Redesigning a minibinder for an endodeoxyribonuclease

Target endodeoxyribonuclease: MAASSISKSGIRNRAVAAGYRSGLEDKVQSDLTSRGVPHDYEAVKVRYSKPASHHKYTPDFRLLANGILVETKGRFMTADRTKHELIKKQHPDLDIRFVFDRSKSPISKGSKTTYASWCASRGFLFADKSVPQEWVDEPYLQSRIDALEAARA

Starting binder: MSERRREARRYFDELWRLLEEIGVKERYARIMRQNLRMFFSGELEAPSFVEFLIYITAFAKKSKRGRARRRLRRLLRRLERFLAELRREEAAQ

All structures and binding effects here are computed predictions, not measurements.

1. Problem: The binder's Asn35, in helix 2, hydrogen-bonds to the backbone of target Ala120, and its loop residue Leu44 rests against target Ser117 and Ala120. Is binding preserved in N35K+L44M? Solution: No, predicted binding falls sharply, so the starting design remains the current lead. No reliable complex emerges. Lysine may fit poorly where a short amide meets the backbone, but either replacement could be responsible.

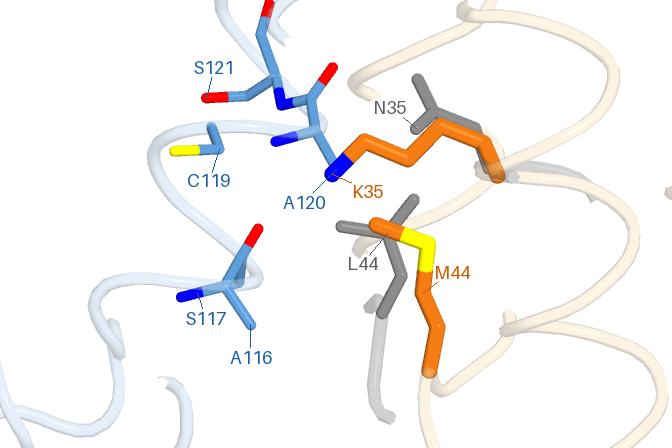
N35K+L44M overlaid on the earlier pose near target Ala116, Ser117 and Ala120, with old side chains gray, new ones orange and target residues blue. In every panel, a dashed line is a polar contact in that particular model; only those that persist from model to model count as bonds in the text.

2. Problem: Binder Leu44 touches target Ser117 and Ala120, while Glu51, in helix 3, forms a salt bridge with target Arg122. True or false: L44I+E51L weakens binding. Solution: True, it is predicted to weaken, and the mutant is dropped. Its placement is uncertain. Leucine cannot make the salt bridge, and isoleucine's earlier branching may also pack less well.

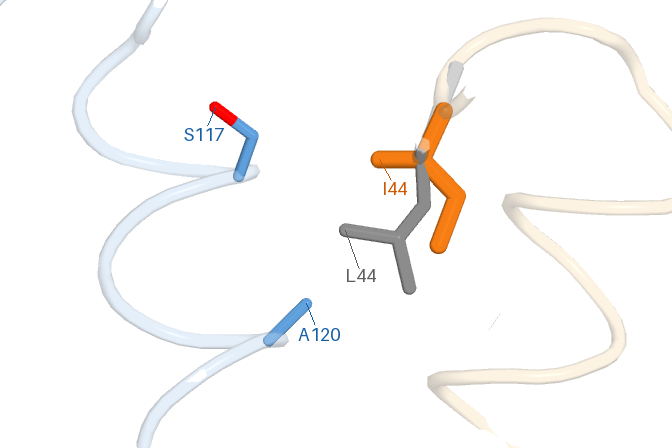
L44I beside target Ser117 and Ala120.

3. Problem: Binder Arg30, in helix 2, lies against target Leu125 and pairs with Glu138, close to the like-charged Arg97. The binder's loop residue Glu45 has no lasting contact. Would R30N+E45Q leave binding unaffected? Solution: Yes, essentially unaffected in the model, and the current lead stands. Asn30 still touches Leu125 and hydrogen-bonds to Glu138, which may compensate for the lost salt bridge. Gln45 stays free.

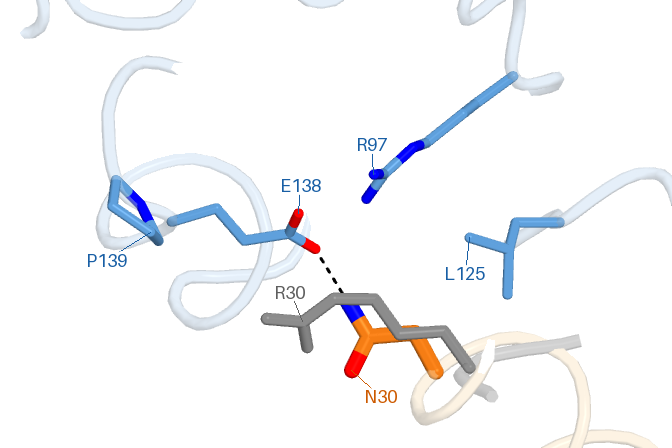
R30N among target Arg97, Leu125 and Glu138.

4. Problem: Binder Met38, in helix 2, nestles against target Ala116, Ala120 and Phe126, while Glu45 stays clear of the target. Does M38F+E45D give tighter, looser or the same binding? Solution: Much looser, by prediction, so it is discarded. The model finds no dependable arrangement. A rigid ring may not fit where flexible methionine does, though Asp45 could also disturb the loop.

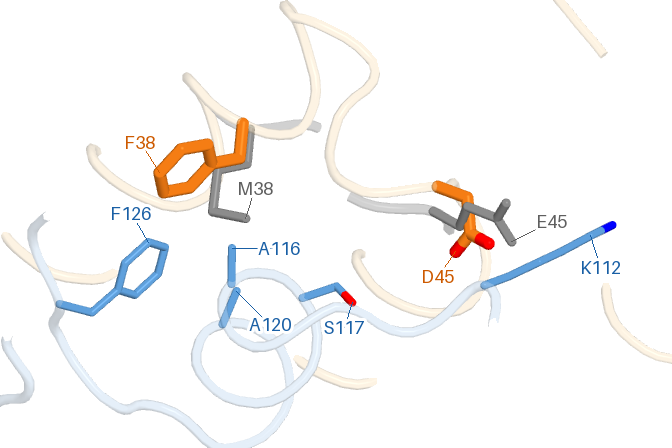
M38F+E45D near target Ala116, Ala120 and Phe126.

5. Problem: Binder Ser63, in helix 3, makes no persistent contact. State how S63R alters the interaction. Solution: The predicted interaction is enhanced, and this mutant becomes the current lead. Arg63 forms a salt bridge with target Asp93, probably because it has both the reach and the charge that serine lacks. Binder Arg30 also gains a bridge to target Glu134, and binder Tyr55 trades packing on target Arg122 for a hydrogen bond to Lys88.

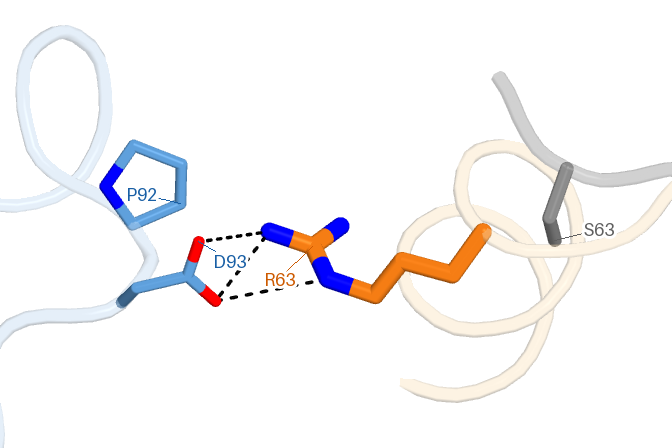
S63R beside target Pro92 and Asp93.

6. Problem: Next door, binder Lys62 does not steadily touch the target. Good or bad for binding: K62A? Solution: Neither, in the prediction, so Lys62 stays. Alanine makes no contact either, suggesting that this side chain contributes little to the interface.

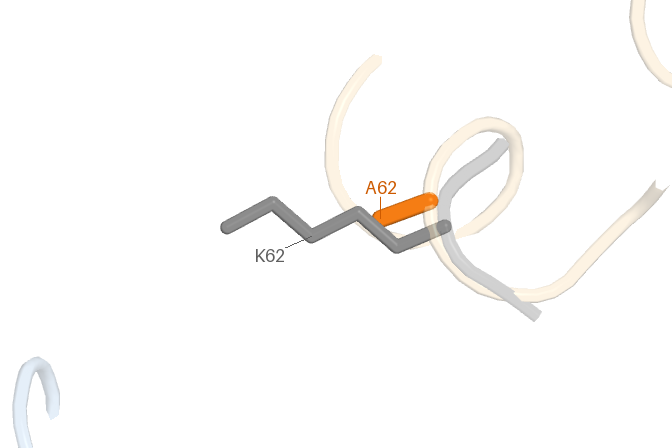
K62A, with no target residue close enough to draw.

7. Problem: Binder Ile31, in helix 2, covers target Gly123 and Leu125, and Leu44 meets target Ser117 and Ala120. Does binding survive I31T+L44M intact? Solution: No, predicted binding is reduced, and neither replacement is kept. Thr31 touches only Leu125, while Met44 shifts to Ala120 and Ser121. The changes at binder Arg30 and Tyr55 seen with S63R are reversed. Smaller, polar threonine plausibly covers its patch less well, but methionine may share the blame.

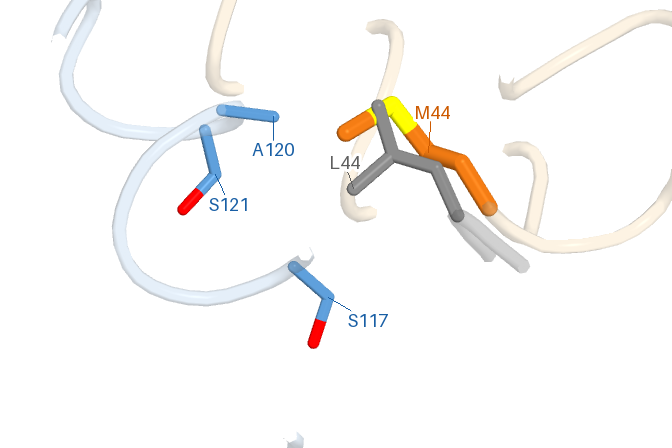
L44M beside target Ser117, Ala120 and Ser121.

8. Problem: Binder Tyr28, in helix 2, has no regular contact, and Ser48, in helix 3, only grazes target Ser121. True or false: Y28F+S48G makes a weaker binder. Solution: False, it is predicted to be stronger and becomes the current lead. Phe28 stays off the target and Gly48 still grazes Ser121, so the contacts do not explain the gain.

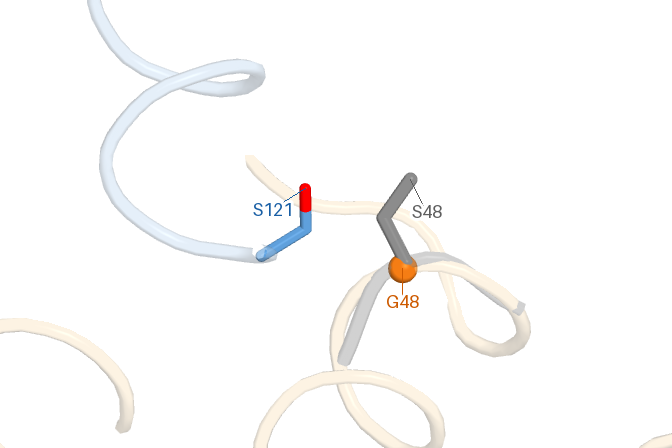
S48G beside target Ser121.

9. Problem: The binder's new Gly48 just brushes target Ser121. Is it true that G48D would leave binding unaffected? Solution: Yes, computed binding is about the same, and glycine is retained. Asp48 sits more fully against Ser121, so there seems to be room for a side chain but little reward for this one.

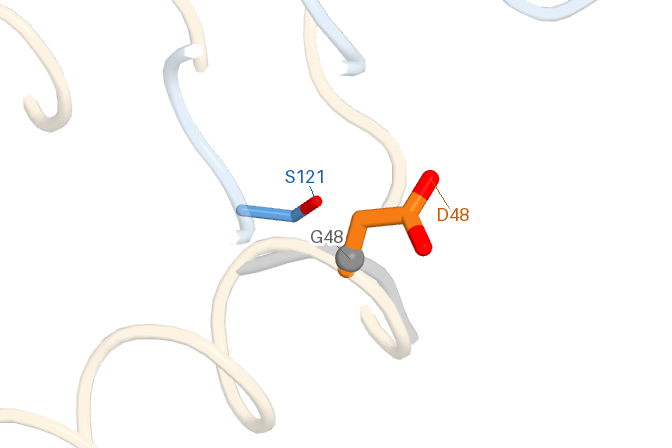
G48D beside target Ser121.

10. Problem: Binder Arg30 now lies against target Leu125, Glu134 and Glu138, with a salt bridge to the last. Give a verdict on R30D: tighter, looser or the same? Solution: Looser, the model predicts, so arginine stays. Asp30 loses the packing and puts a negative charge near Glu138. Since neutral asparagine was tolerated in mutant 3, repulsion is a likelier cause than the missing bridge alone.

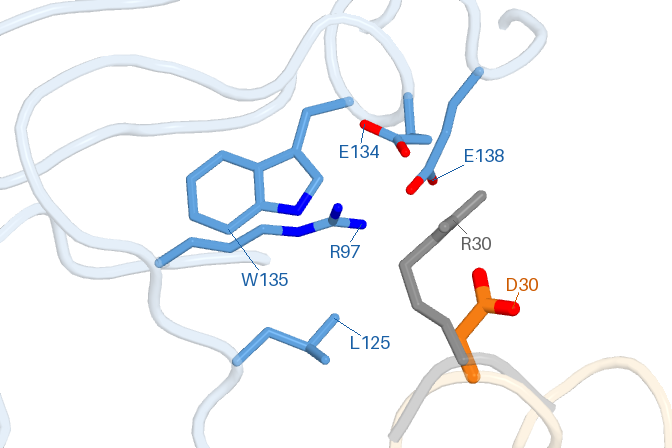
R30D among target Arg97, Leu125, Glu134 and Glu138.

11. Problem: Glu43, in the binder's loop, only skims target Lys104 and Ser117. How does E43H alter the interaction? Solution: The predicted interaction is greatly diminished, and the mutant is set aside. His43 leans on Lys104, while binder Asn35 loses its hydrogen bond to the backbone of target Ala120. The ring may nudge the binder out of position, and glutamate's charge may have suited the nearby lysine.

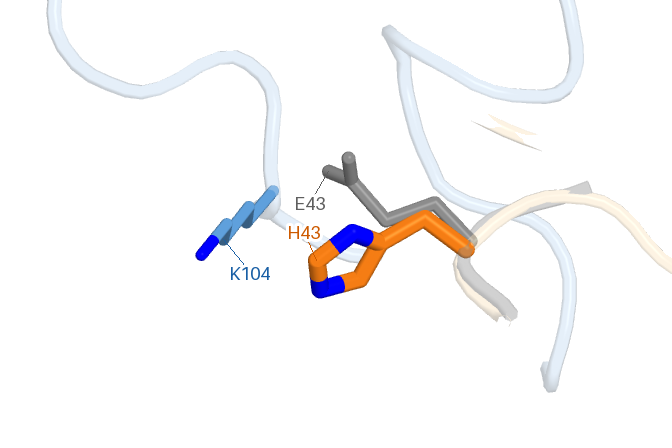
E43H beside target Lys104.

12. Problem: Binder Arg30 touches target Leu125, Glu134 and Glu138, and Ile31 covers target Gly123 and Leu125. Is R30K+I31T good or bad for binding? Solution: Very bad, as modelled, leaving the current lead in place. Lys30 keeps the salt bridge to Glu138 but loses touch with Glu134, and Thr31 again misses Gly123. Thinner packing may be the cause, though the two effects cannot be separated.

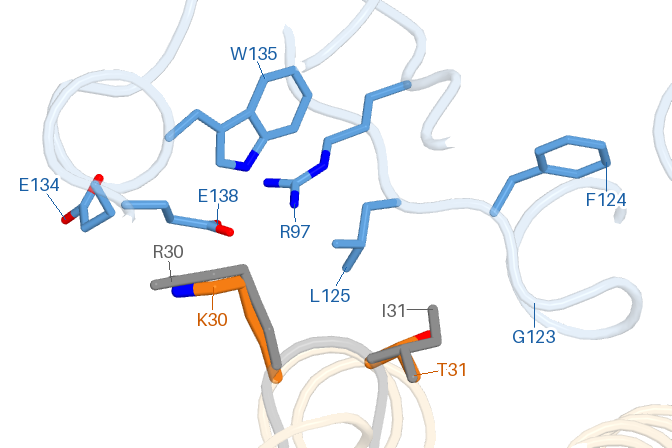
R30K+I31T near target Gly123, Leu125, Glu134 and Glu138.

13. Problem: Binder Phe52, in helix 3, rests on target Ser121 and Gly123, and Arg30 pairs with target Glu138. Is binding preserved in R30K+F52Y? Solution: No, it is predicted to drop steeply, and the mutant is rejected. No convincing complex is found. Tyrosine's added hydroxyl may crowd the target surface, but Lys30 is common to this mutant and the previous one, so it is also suspect.

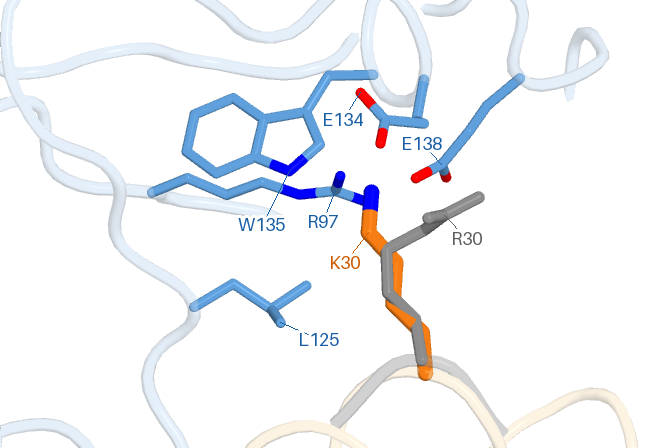
R30K overlaid on the earlier pose near target Leu125, Glu134 and Glu138.

14. Problem: Binder Gln34, in helix 2, hydrogen-bonds to the backbone of target Phe124 and Phe126 and lies against Leu125 and Phe126. True or false: Q34S weakens binding. Solution: True, predicted binding becomes far weaker, so glutamine stays. The binder has no well-defined placement. Serine is probably too short to stand in for an amide that grips the backbone at two residues.

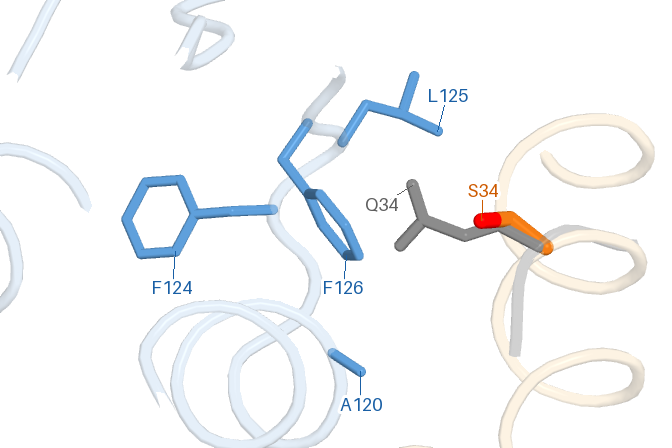
Q34S overlaid on the earlier pose near target Phe124, Leu125 and Phe126.

15. Problem: Neither Met32 in the binder's helix 2 nor Pro47 in its helix 3 keeps contact with the target. Would M32K+P47R leave binding unaffected? Solution: No, binding is expected to rise, and this becomes the current lead. Neither new residue engages the target, but binder Arg33 gains a salt bridge with target Glu134, while binder Phe52 slips off target Gly123. The benefit appears indirect, perhaps through a small shift of the helices.

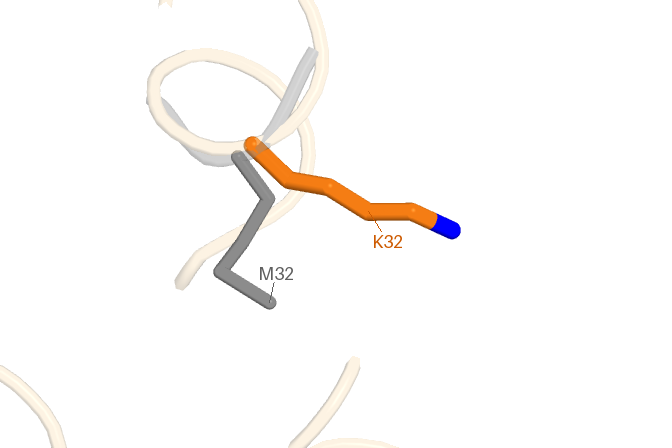
M32K, with no target residue close enough to draw.

16. Problem: Binder Arg30 now forms salt bridges with target Glu134 and Glu138, and Gly48 lightly touches target Ser121. Tighter, looser or the same with R30E+G48A? Solution: Looser in the prediction, so neither is adopted. Glu30 still touches target Leu125 but faces the like charge of Glu138, while Ala48 only brushes Ser121. The parallel with R30D points to repulsion, though alanine is not tested alone.

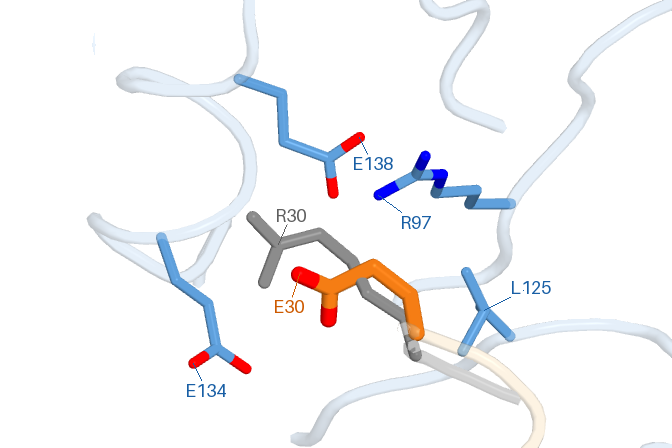
R30E among target Arg97, Leu125, Glu134 and Glu138.

17. Problem: In the binder's helix 3, Ile56 has no stable target contact and Phe59 sits against target Pro92. State how I56V+F59D alters the interaction. Solution: The modelled interaction is enhanced, making this the current lead. Val56 stays clear and Asp59 hardly reaches Pro92. Binder Arg27 gains a hydrogen bond to the Pro92 backbone, while binder Tyr55 loses its bond to target Lys88. Removing the ring may let Arg27 settle closer, but neither replacement can be credited alone.

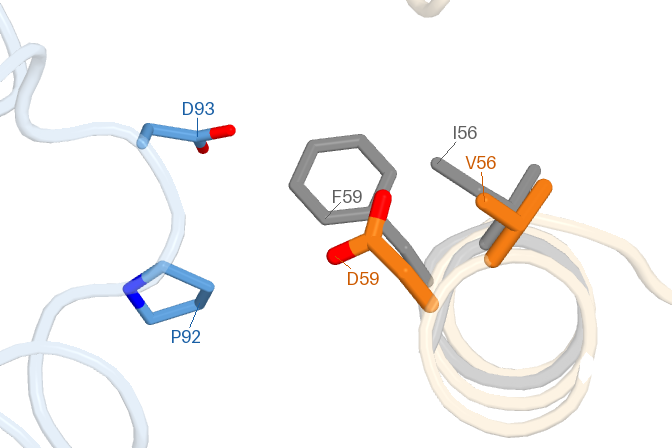
I56V+F59D near target Pro92 and Asp93.

18. Problem: Binder Gln34 bonds to the backbone of target Phe124 and Phe126, and Glu43 skims target Lys104, Ala116 and Ser117. Good or bad for binding: Q34L+E43F? Solution: Very bad, by prediction, so the current lead holds. No trustworthy complex results. Leucine's side chain cannot hydrogen-bond, and phenylalanine again puts a ring at position 43, so both may contribute.

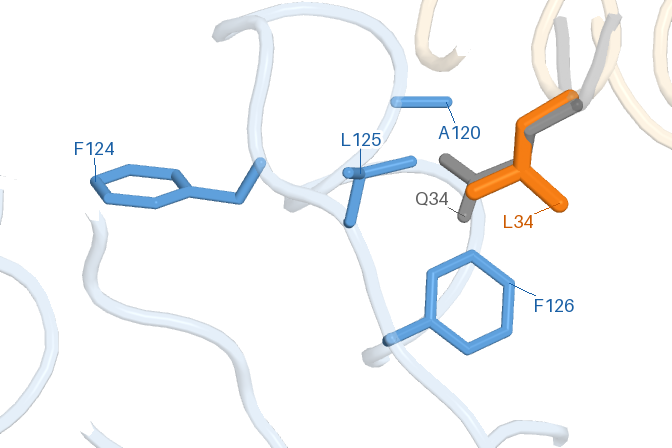
Q34L overlaid on the earlier pose near target Phe124, Leu125 and Phe126.

The best design is mutant 17, which carries Y28F+M32K+P47R+S48G+I56V+F59D+S63R. Its interface is modelled confidently, and it is predicted to bind far better than the starting design.

Final binder: MSERRREARRYFDELWRLLEEIGVKERFARIKRQNLRMFFSGELEARGFVEFLIYVTADAKKRKRGRARRRLRRLLRRLERFLAELRREEAAQ

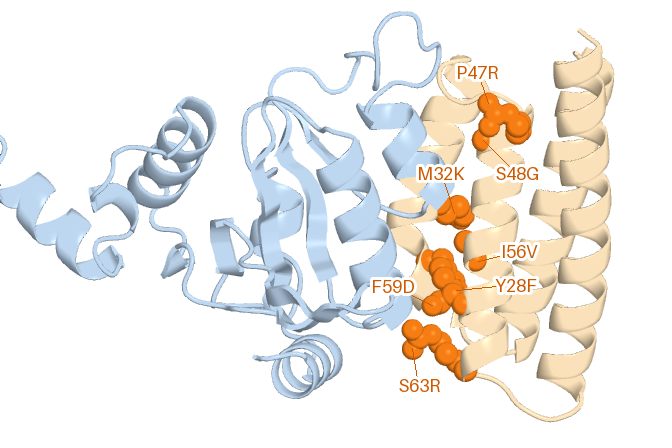
The final complex, with the target pale blue, the binder pale orange and side chains that differ from the start as orange spheres.

The predictions favor a binder that grips this target's exposed backbone with amides: Gln34 at target Phe124 and Phe126, and Asn35 at target Ala120. Around them, they favor nonpolar cover of the target surface from Ala116 to Phe126 by binder Ile31, Met38, Leu44 and Phe52, with Tyr55 against target Lys88, Arg122 and Gly123. Replacements at 31, 35, 38, 44 and 52 were tested only in pairs, so those individual preferences are less certain.

At the edges, the predictions favor arginines facing acidic residues: binder Arg27 and Arg63 at target Asp93, and binder Arg30 at target Glu134 and Glu138, where asparagine also seems tolerable. They disfavor an acid at binder position 30, and possibly lysine, as well as a short or nonpolar side chain at 34 and a ring at 43. Positions 48 and 62 appear more forgiving, and 59 needs no aromatic ring.